Biochemist: Which surface of this signal peptidase I, from Herbaspirillum huttiense, does the nanobody cover?

The target: MYLVKIDNSFRPQRGEVVAFKAPHGLMLPQFDGKIIAKLVAGVPGDRVLIKNDRAYVNGQFIGELILNGKLGKSPGAFDRDEIVPEGKLFVIGTLPRSYDGRYWGFLNQDVLIGHVTPLL

The starting nanobody: QVQLVESGGGLVQAGGSLRLSCAASRRIPPQSRVAWFRQAPGKEREFVAKIVLRFGTTTYGDSVKGRFTISRDNAEYLVYLQMDSLKPEDTAVYYCAALEPEVDGTTVRYKYYWGQGTQVTVSS

The predicted pose of the binder on its target:
């Protein structure tokens, strides 16, 4: 069993799994209000590069973008080169077809309801 | 399926150093964490250190902070524990473990893999 904990000292690190309530206007509307878990891949100051449908954080390969067609978008539609802003996170799933920050951008930390802490 | 093998244990004088290695039988996905635990006779297993393979993010147990360093070799899929300033209370069997997260929507699963352990004995 994993603990989901919210406290004032919570500071997300790369590699942590976080839980949040999907905010209005960020994702496709069918996700609004749903409880979602994702892996933190980028924290404030990190460089997120998506080029030729390949995603990188600080030069580390994260994965390919393979949902463009399902989302009604052309190849390269999500290409970007951005710094994660203060107060925000870049989050991803662990599966190739994950619908995550590669497509909808950065998540405000204020919507986090906790993190999933493994016993390890 | 995945087997982890620890090596580098042995006998060392107090104040000395050892480097433990953790090797996997096959590639571990880079989002995984690798951790070291230790267990002395009659005691519960104690967390020592962990590292997230892709990002290099590290965490240490309070009893080893400042003396032990966990690191990785991404090309070889190896994880090391450098143990400096060893004390007799560091005597234990040291285990490496891997934790592979699967995150899909609201579902979070962790796959766990454990090594057989390597003995570290610190003499006074």
């Amino acid at each position: 069993m994993y603990l989901v904990k919210i406290d004032n000292s919570f500071r997300p690190q790369r590699g942590e799994v976080v839980a949040f309530k999907a905010p209005h206007g960020l994702m496709l509307p069918q996700f609004d209000g749903k409880i979602i878990a994702k892996l933190v891949a980028g924290v404030p100051g990190d460089r997120v590069l998506i080029k030729n449908d390949r995603a990188y954080v600080n030069g580390q390969f994260i994965g390919e973008l393979i949902l463009n067609g399902k989302l009604g978008k052309s190849p390269g539609a999500f290409d970007r080169d951005e710094i994660v802003p203060e107060g925000k996170l870049f989050v991803i799933g662990t599966l190739p077809r994950s619908y995550d920050g590669r497509y909808w951008g950065f998540l405000n930390q204020d919507v986090l309801i906790g993190h999933v802490t493994p016993l390890l | 399926q995945v087997q982890l093998v620890e090596s580098g244990g042995g006998l060392v004088q107090a104040g000395g150093s050892l480097r433990l290695s953790c090797a996997a039988s096959r590639r571990i996905p880079p989002q995984s964490r690798v951790a070291w635990f230790r267990q002395a006779p009659g005691k519960e297993r104690e967390f020592v250190a962990k590292i997230v393979l892709r990002f290099g993010t590290t965490t240490y147990g309070d009893s080893v902070k400042g003396r032990f360093t966990i690191s990785r070799d991404n090309a070889e899929y190896l994880v090391y524990l450098q143990m400096d300033s060893l004390k007799p209370e560091d005597t234990a069997v040291y285990y490496c473990a891997a934790l592979e997260p699967e995150v899909d929507g609201t579902t979070v699963r962790y796959k766990y893999y454990w090594g057989q352990g390597t003995q570290v004995t610190v003499s006074s």

Structural biologist: Several strands and their neighbouring loops, including both ends of the target chain. All structures here are computed, and each outcome comes from scoring a predicted interface rather than from measurement. Numbering runs sequentially along each chain, with no antibody scheme.

Biochemist: Each variant is compared with the template, the best design so far, and mutations are always in the binder. What does Val52Thr do in CDR2?

Structural biologist: It ranks higher and becomes the template. Threonine, similar in shape but polar, lies against target Gly15 just as valine does. Elsewhere, binder Pro101 gains contact with target Val17 while other packing is lost, so the cause is unclear.

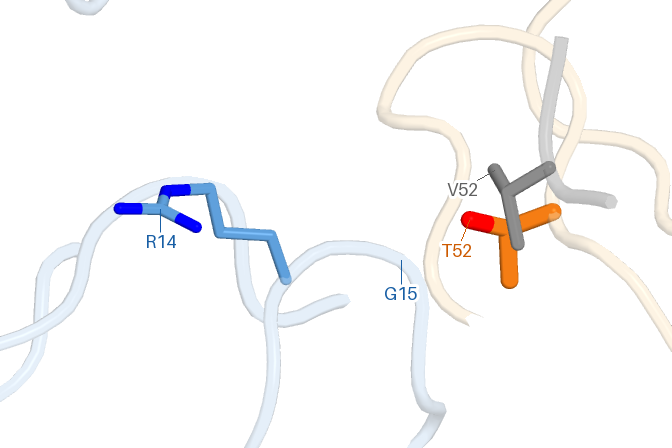
Val52Thr beside target Arg14 and Gly15, with the old side chain gray, the new one orange and target residues blue. The close-ups each come from a single predicted structure, whose polar contacts are dashed; the text follows the consensus of the predictions, so the two can differ.

Biochemist: And Arg54Met in CDR2 with Val103Met in CDR3?

Structural biologist: A large predicted loss, with no reliable binding arrangement. In the template, Arg54 touches target Gln60, and Val103 nestles against target Ala37, Gly93 and Thr94. Methionine may be too long there, but either mutation could be responsible.

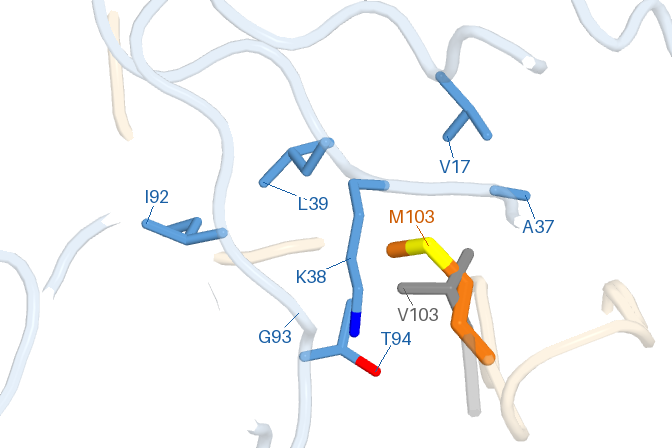
Val103Met with target Val17, Ala37, Gly93 and Thr94.

Biochemist: What about Gly105Asp in CDR3?

Structural biologist: It ranks about level, so the template stays. Aspartate keeps glycine's backbone hydrogen bond with target Ala37, touches target Phe31 and forms a salt bridge with target Lys38. The cost of taking a charge out of water may offset those additions.

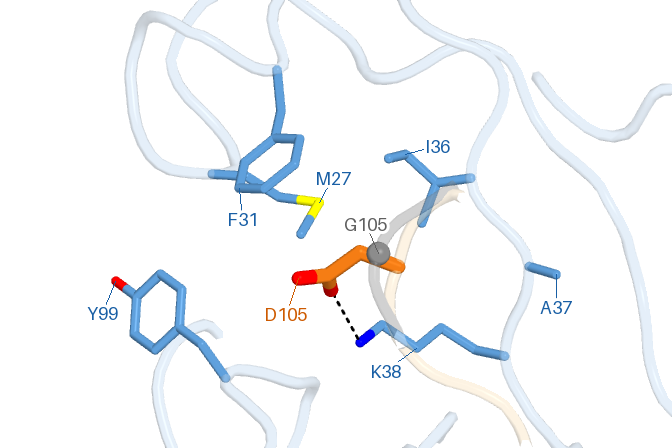
Gly105Asp with target Phe31, Ala37 and Lys38.

Biochemist: How does Tyr110Arg fare, also in CDR3?

Structural biologist: It is inferior by the score. Tyrosine rests on target Pro118 and hydrogen-bonds to the backbone of target Val116. Arginine gives up both for target Met1 and Leu120, and this largely nonpolar patch probably suits a ring better than a flexible, charged chain.

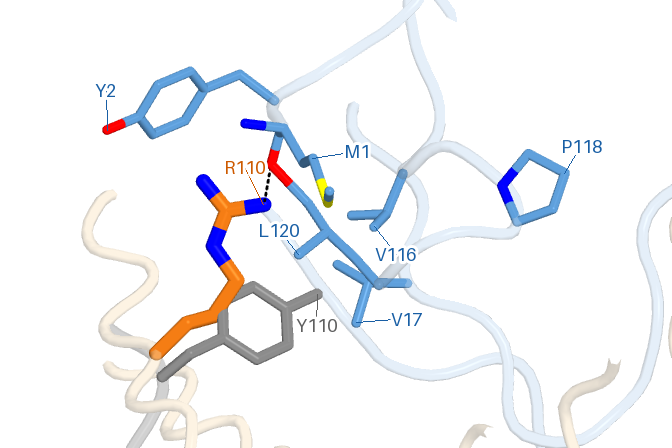
Tyr110Arg with target Met1, Val116, Pro118 and Leu120.

Biochemist: And the smaller Tyr110Ser?

Structural biologist: That also comes out behind in the prediction. Serine only grazes target Met1, and binder Pro101 and Val108 lose their contacts with target Val17 and Val116, as they do with arginine. The ring may help seat the surrounding loop.

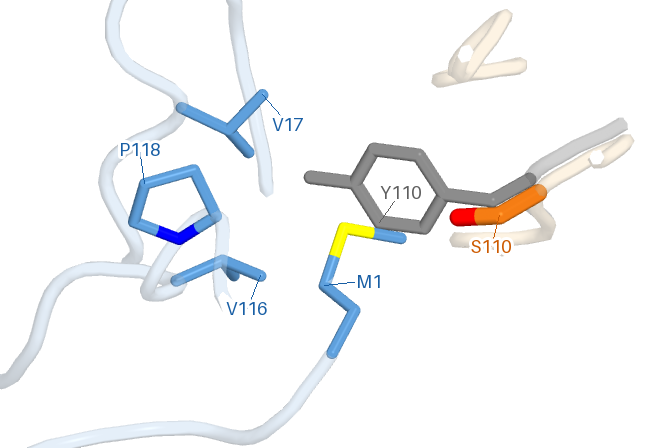
Tyr110Ser with target Met1, Val17, Val116 and Pro118.

Biochemist: What happens with Pro101Ile and Tyr112Met, both in CDR3?

Structural biologist: The pair ranks lower. Isoleucine barely reaches target Val17, where proline sits snugly. Methionine still meets target Leu120 but lacks tyrosine's hydrogen bond to the backbone of target Leu119. Their effects cannot be separated here.

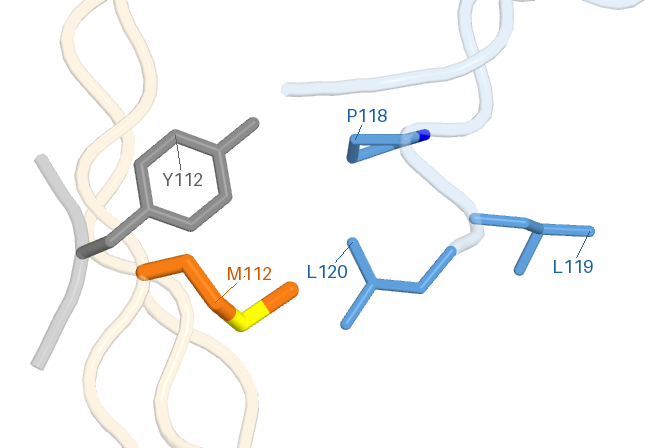
Tyr112Met with target Pro118, Leu119 and Leu120.

Biochemist: And Tyr112Phe alone?

Structural biologist: The prediction is essentially unchanged, and the template stays. Phenylalanine also lacks that hydrogen bond, but lies against target Tyr2, Pro118 and Leu120. Nonpolar contact can apparently stand in for the hydroxyl.

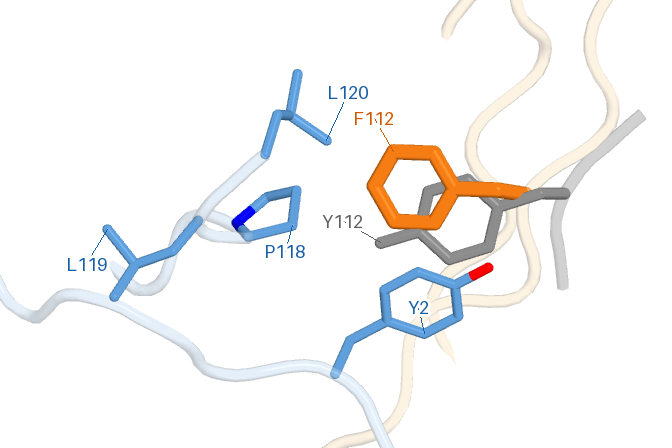
Tyr112Phe with target Tyr2, Pro118, Leu119 and Leu120.

Biochemist: Suppose Gly105Asp is combined with Tyr110Trp?

Structural biologist: This variant is predicted to bind more tightly, and both mutations enter the template. Asp105 again pairs with target Lys38. Tryptophan gives up the hydrogen bond to target Val116 but spreads across target Tyr2, Val17 and Pro118. Since aspartate alone makes little difference, the broader ring is the likelier cause, though the two could cooperate.

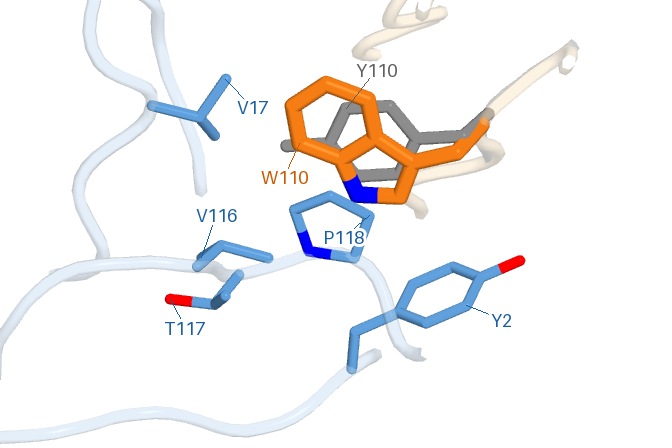
Tyr110Trp with target Tyr2, Val17, Val116 and Pro118.

Biochemist: What about Val108Tyr in the same loop?

Structural biologist: It comes out behind in the prediction. Valine fits against target Tyr2 and Val116, whereas tyrosine meets target Ala37 instead. New polar contacts elsewhere do not make up for it, and the ring may be too bulky for valine's place.

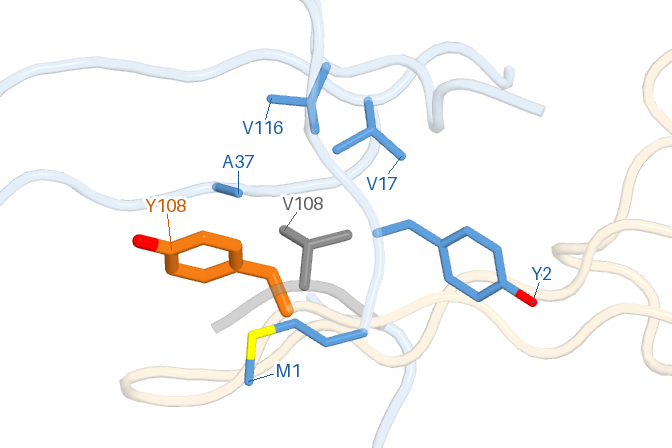
Val108Tyr with target Tyr2, Ala37 and Val116.

Biochemist: And Thr57Leu in CDR2 with Asp104Tyr in CDR3?

Structural biologist: They rank far lower. Leucine touches target Gln13 and Glu16 but cannot make threonine's hydrogen bond to the backbone of target Arg14. Tyrosine meets target Leu95 as aspartate does, while neighbouring binder Asp105 loses its salt bridge. Either lost polar contact might matter.

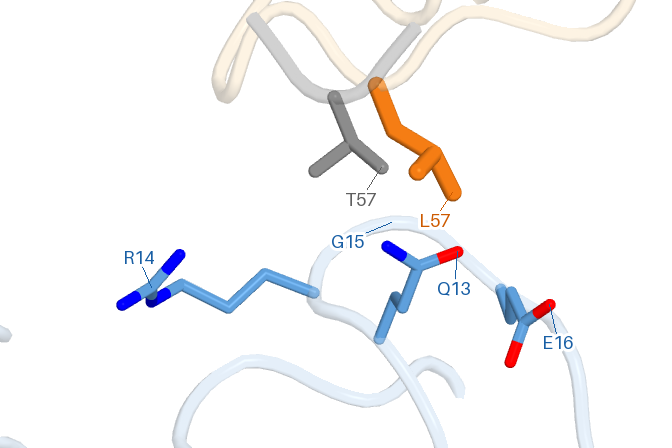
Thr57Leu with target Gln13, Arg14 and Glu16.

Biochemist: How do Thr52Ser and Tyr112Ile do together?

Structural biologist: They are superior by the score, and both are carried forward. Serine only brushes target Arg14 and Gly15, a lighter contact than threonine's. Isoleucine drops the hydrogen bond to target Leu119, keeps target Pro118 and Leu120, and adds target Tyr2. Framework Trp114 of the binder also reaches that leucine. Better nonpolar fit is plausible, but phenylalanine makes similar contacts without a gain, and neither mutation is isolated.

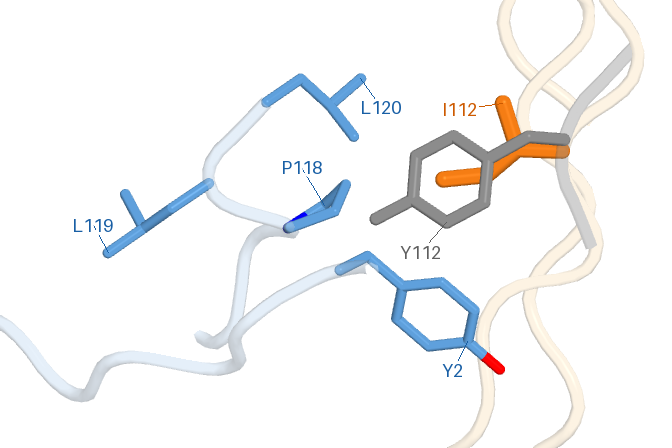
Tyr112Ile with target Tyr2, Pro118, Leu119 and Leu120.

Biochemist: What of Phe55Glu in CDR2 with Trp110Ser?

Structural biologist: They are far inferior by the score, and the modelled placement is uncertain. Two rings go at once: Phe55 from target Arg14, Gly15, Ala41 and Ile62, and Trp110 from target Tyr2, Val17, Thr117 and Pro118. Smaller, polar side chains probably cannot cover those patches.

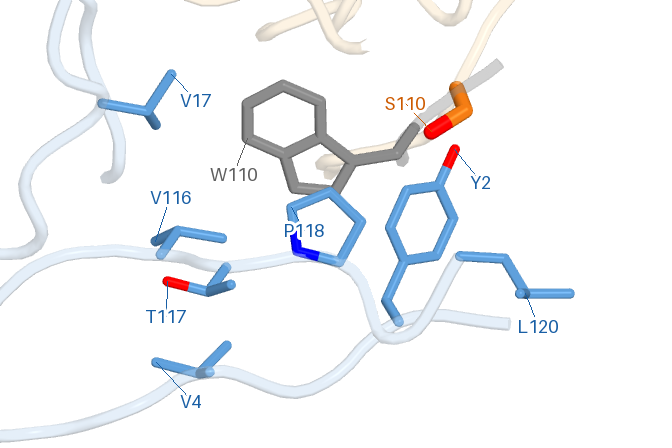
Trp110Ser with target Tyr2, Val17, Thr117 and Pro118.

Biochemist: And Leu99Ala with Glu102Pro in CDR3?

Structural biologist: A large predicted loss, again without a trustworthy complex. In the template, Leu99 leans on target Leu120, while Glu102 scarcely touches target Thr94. Alanine may leave a gap, or proline may bend the loop unfavorably.

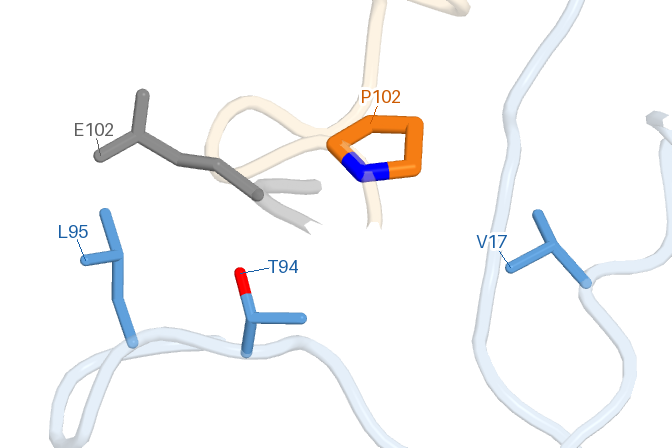
Glu102Pro with target Val17, Thr94 and Leu95.

Biochemist: What does Phe55Leu do by itself?

Structural biologist: It is predicted to bind much more weakly. Leucine loses phenylalanine's contacts and just skims target Gln13, while binder Arg54 and Thr57 lose contacts too. Hydrophobicity alone seems insufficient, and the flat ring probably anchors CDR2.

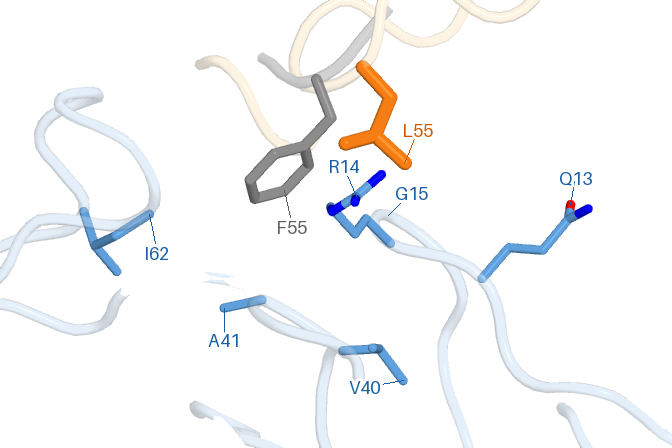
Phe55Leu with target Gln13, Arg14, Gly15, Ala41 and Ile62.

Biochemist: And Pro101Ala?

Structural biologist: It ranks lower. Like isoleucine there, alanine makes only glancing contact with target Val17 and Thr94. Proline may both fit against that valine and hold CDR3 in shape.

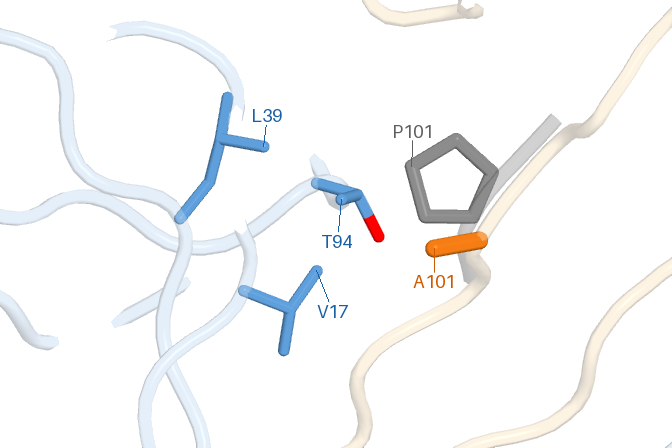
Pro101Ala with target Val17, Leu39 and Thr94.

Biochemist: What about Lys50Asn in CDR2 with Lys111Arg in CDR3?

Structural biologist: Neither a predicted gain nor a loss, so the template stands. Position 50 has no consistent target contact with either residue, and arginine gives up only lysine's faint touch on target Tyr2. Both positions seem peripheral.

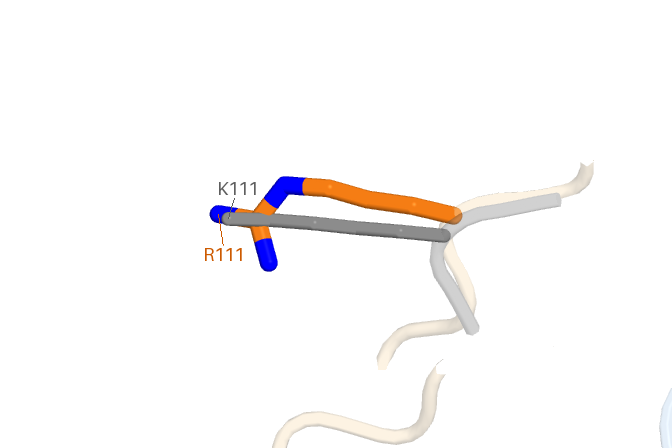
Lys111Arg, with no target residue near enough to draw.

Biochemist: How about Arg33Leu in CDR1 with Phe55Tyr?

Structural biologist: The pair comes out behind in the prediction. Leucine loses arginine's hydrogen bond to the backbone of target Gly15 and its contact with target Glu16. Tyrosine keeps target Arg14, Gly15 and Ala41 but misses Ile62. Either could account for the drop.

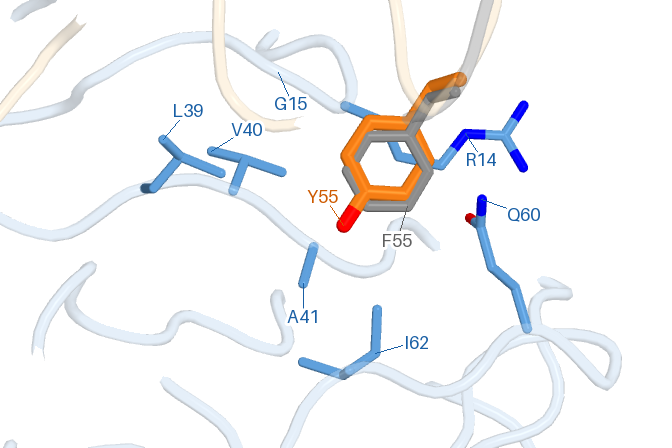
Phe55Tyr with target Arg14, Gly15, Ala41 and Ile62.

Biochemist: And Phe55Gly with Asp104Glu?

Structural biologist: That variant ranks far lower. Glycine has no stable target contact, and binder Thr57 comes away from target Gln13 and Arg14. Glutamate preserves the contact with target Leu95. Given the result for Phe55Leu, the missing ring is the likelier cause.

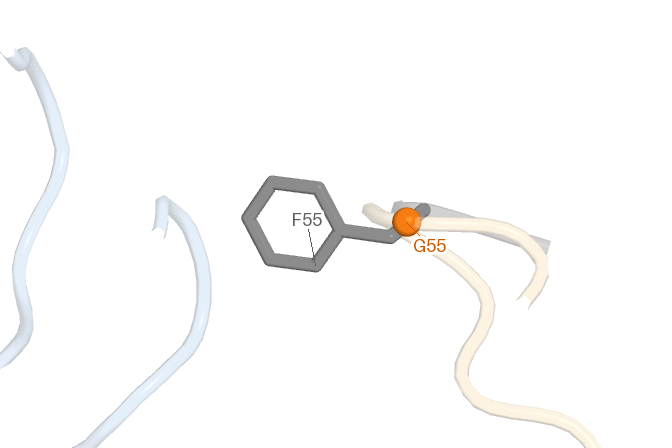
Phe55Gly, with the old binder overlaid on the new pose and no target residue near enough to draw.

Biochemist: Which design is best overall?

Structural biologist: The one carrying Val52Ser, Gly105Asp, Tyr110Trp and Tyr112Ile. It ranks far higher than the start, and its interface is predicted with confidence.

Its sequence: QVQLVESGGGLVQAGGSLRLSCAASRRIPPQSRVAWFRQAPGKEREFVAKISLRFGTTTYGDSVKGRFTISRDNAEYLVYLQMDSLKPEDTAVYYCAALEPEVDDTTVRWKIYWGQGTQVTVSS

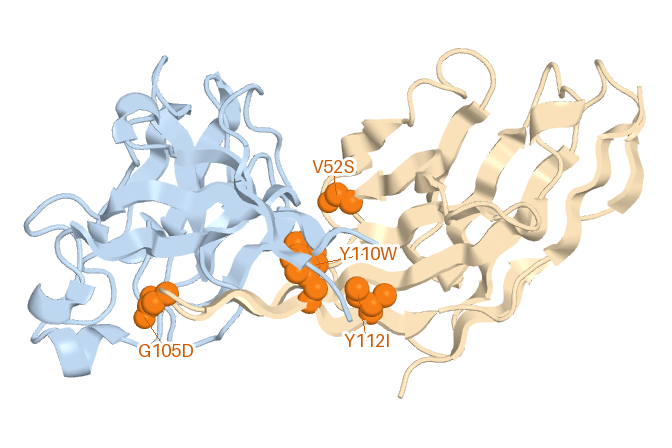
The whole final complex, with the target pale blue, the binder pale orange and side chains that differ from the start as orange spheres.

Biochemist: So what does this target want from a binder?

Structural biologist: The predictions favor two aromatic anchors: binder Phe55 against target Arg14, Gly15, Ala41 and Ile62, and binder Trp110 over target Tyr2, Val17 and Pro118. In CDR3 they also favor proline at 101, compact valine at 108, and a nonpolar side chain such as isoleucine at 112, facing target Pro118 and Leu120. Small, polar serine is accommodated at binder position 52, and aspartate at 105 pairs with target Lys38, though without a gain alone.

Binder Arg33 and Thr57, which hydrogen-bond to the target backbone, look worth keeping, as do Arg54, Leu99 and Val103, though each is changed only in pairs. The predictions argue against removing the ring at 55, putting serine or arginine at 110, replacing Pro101, or placing a bulky ring at 108.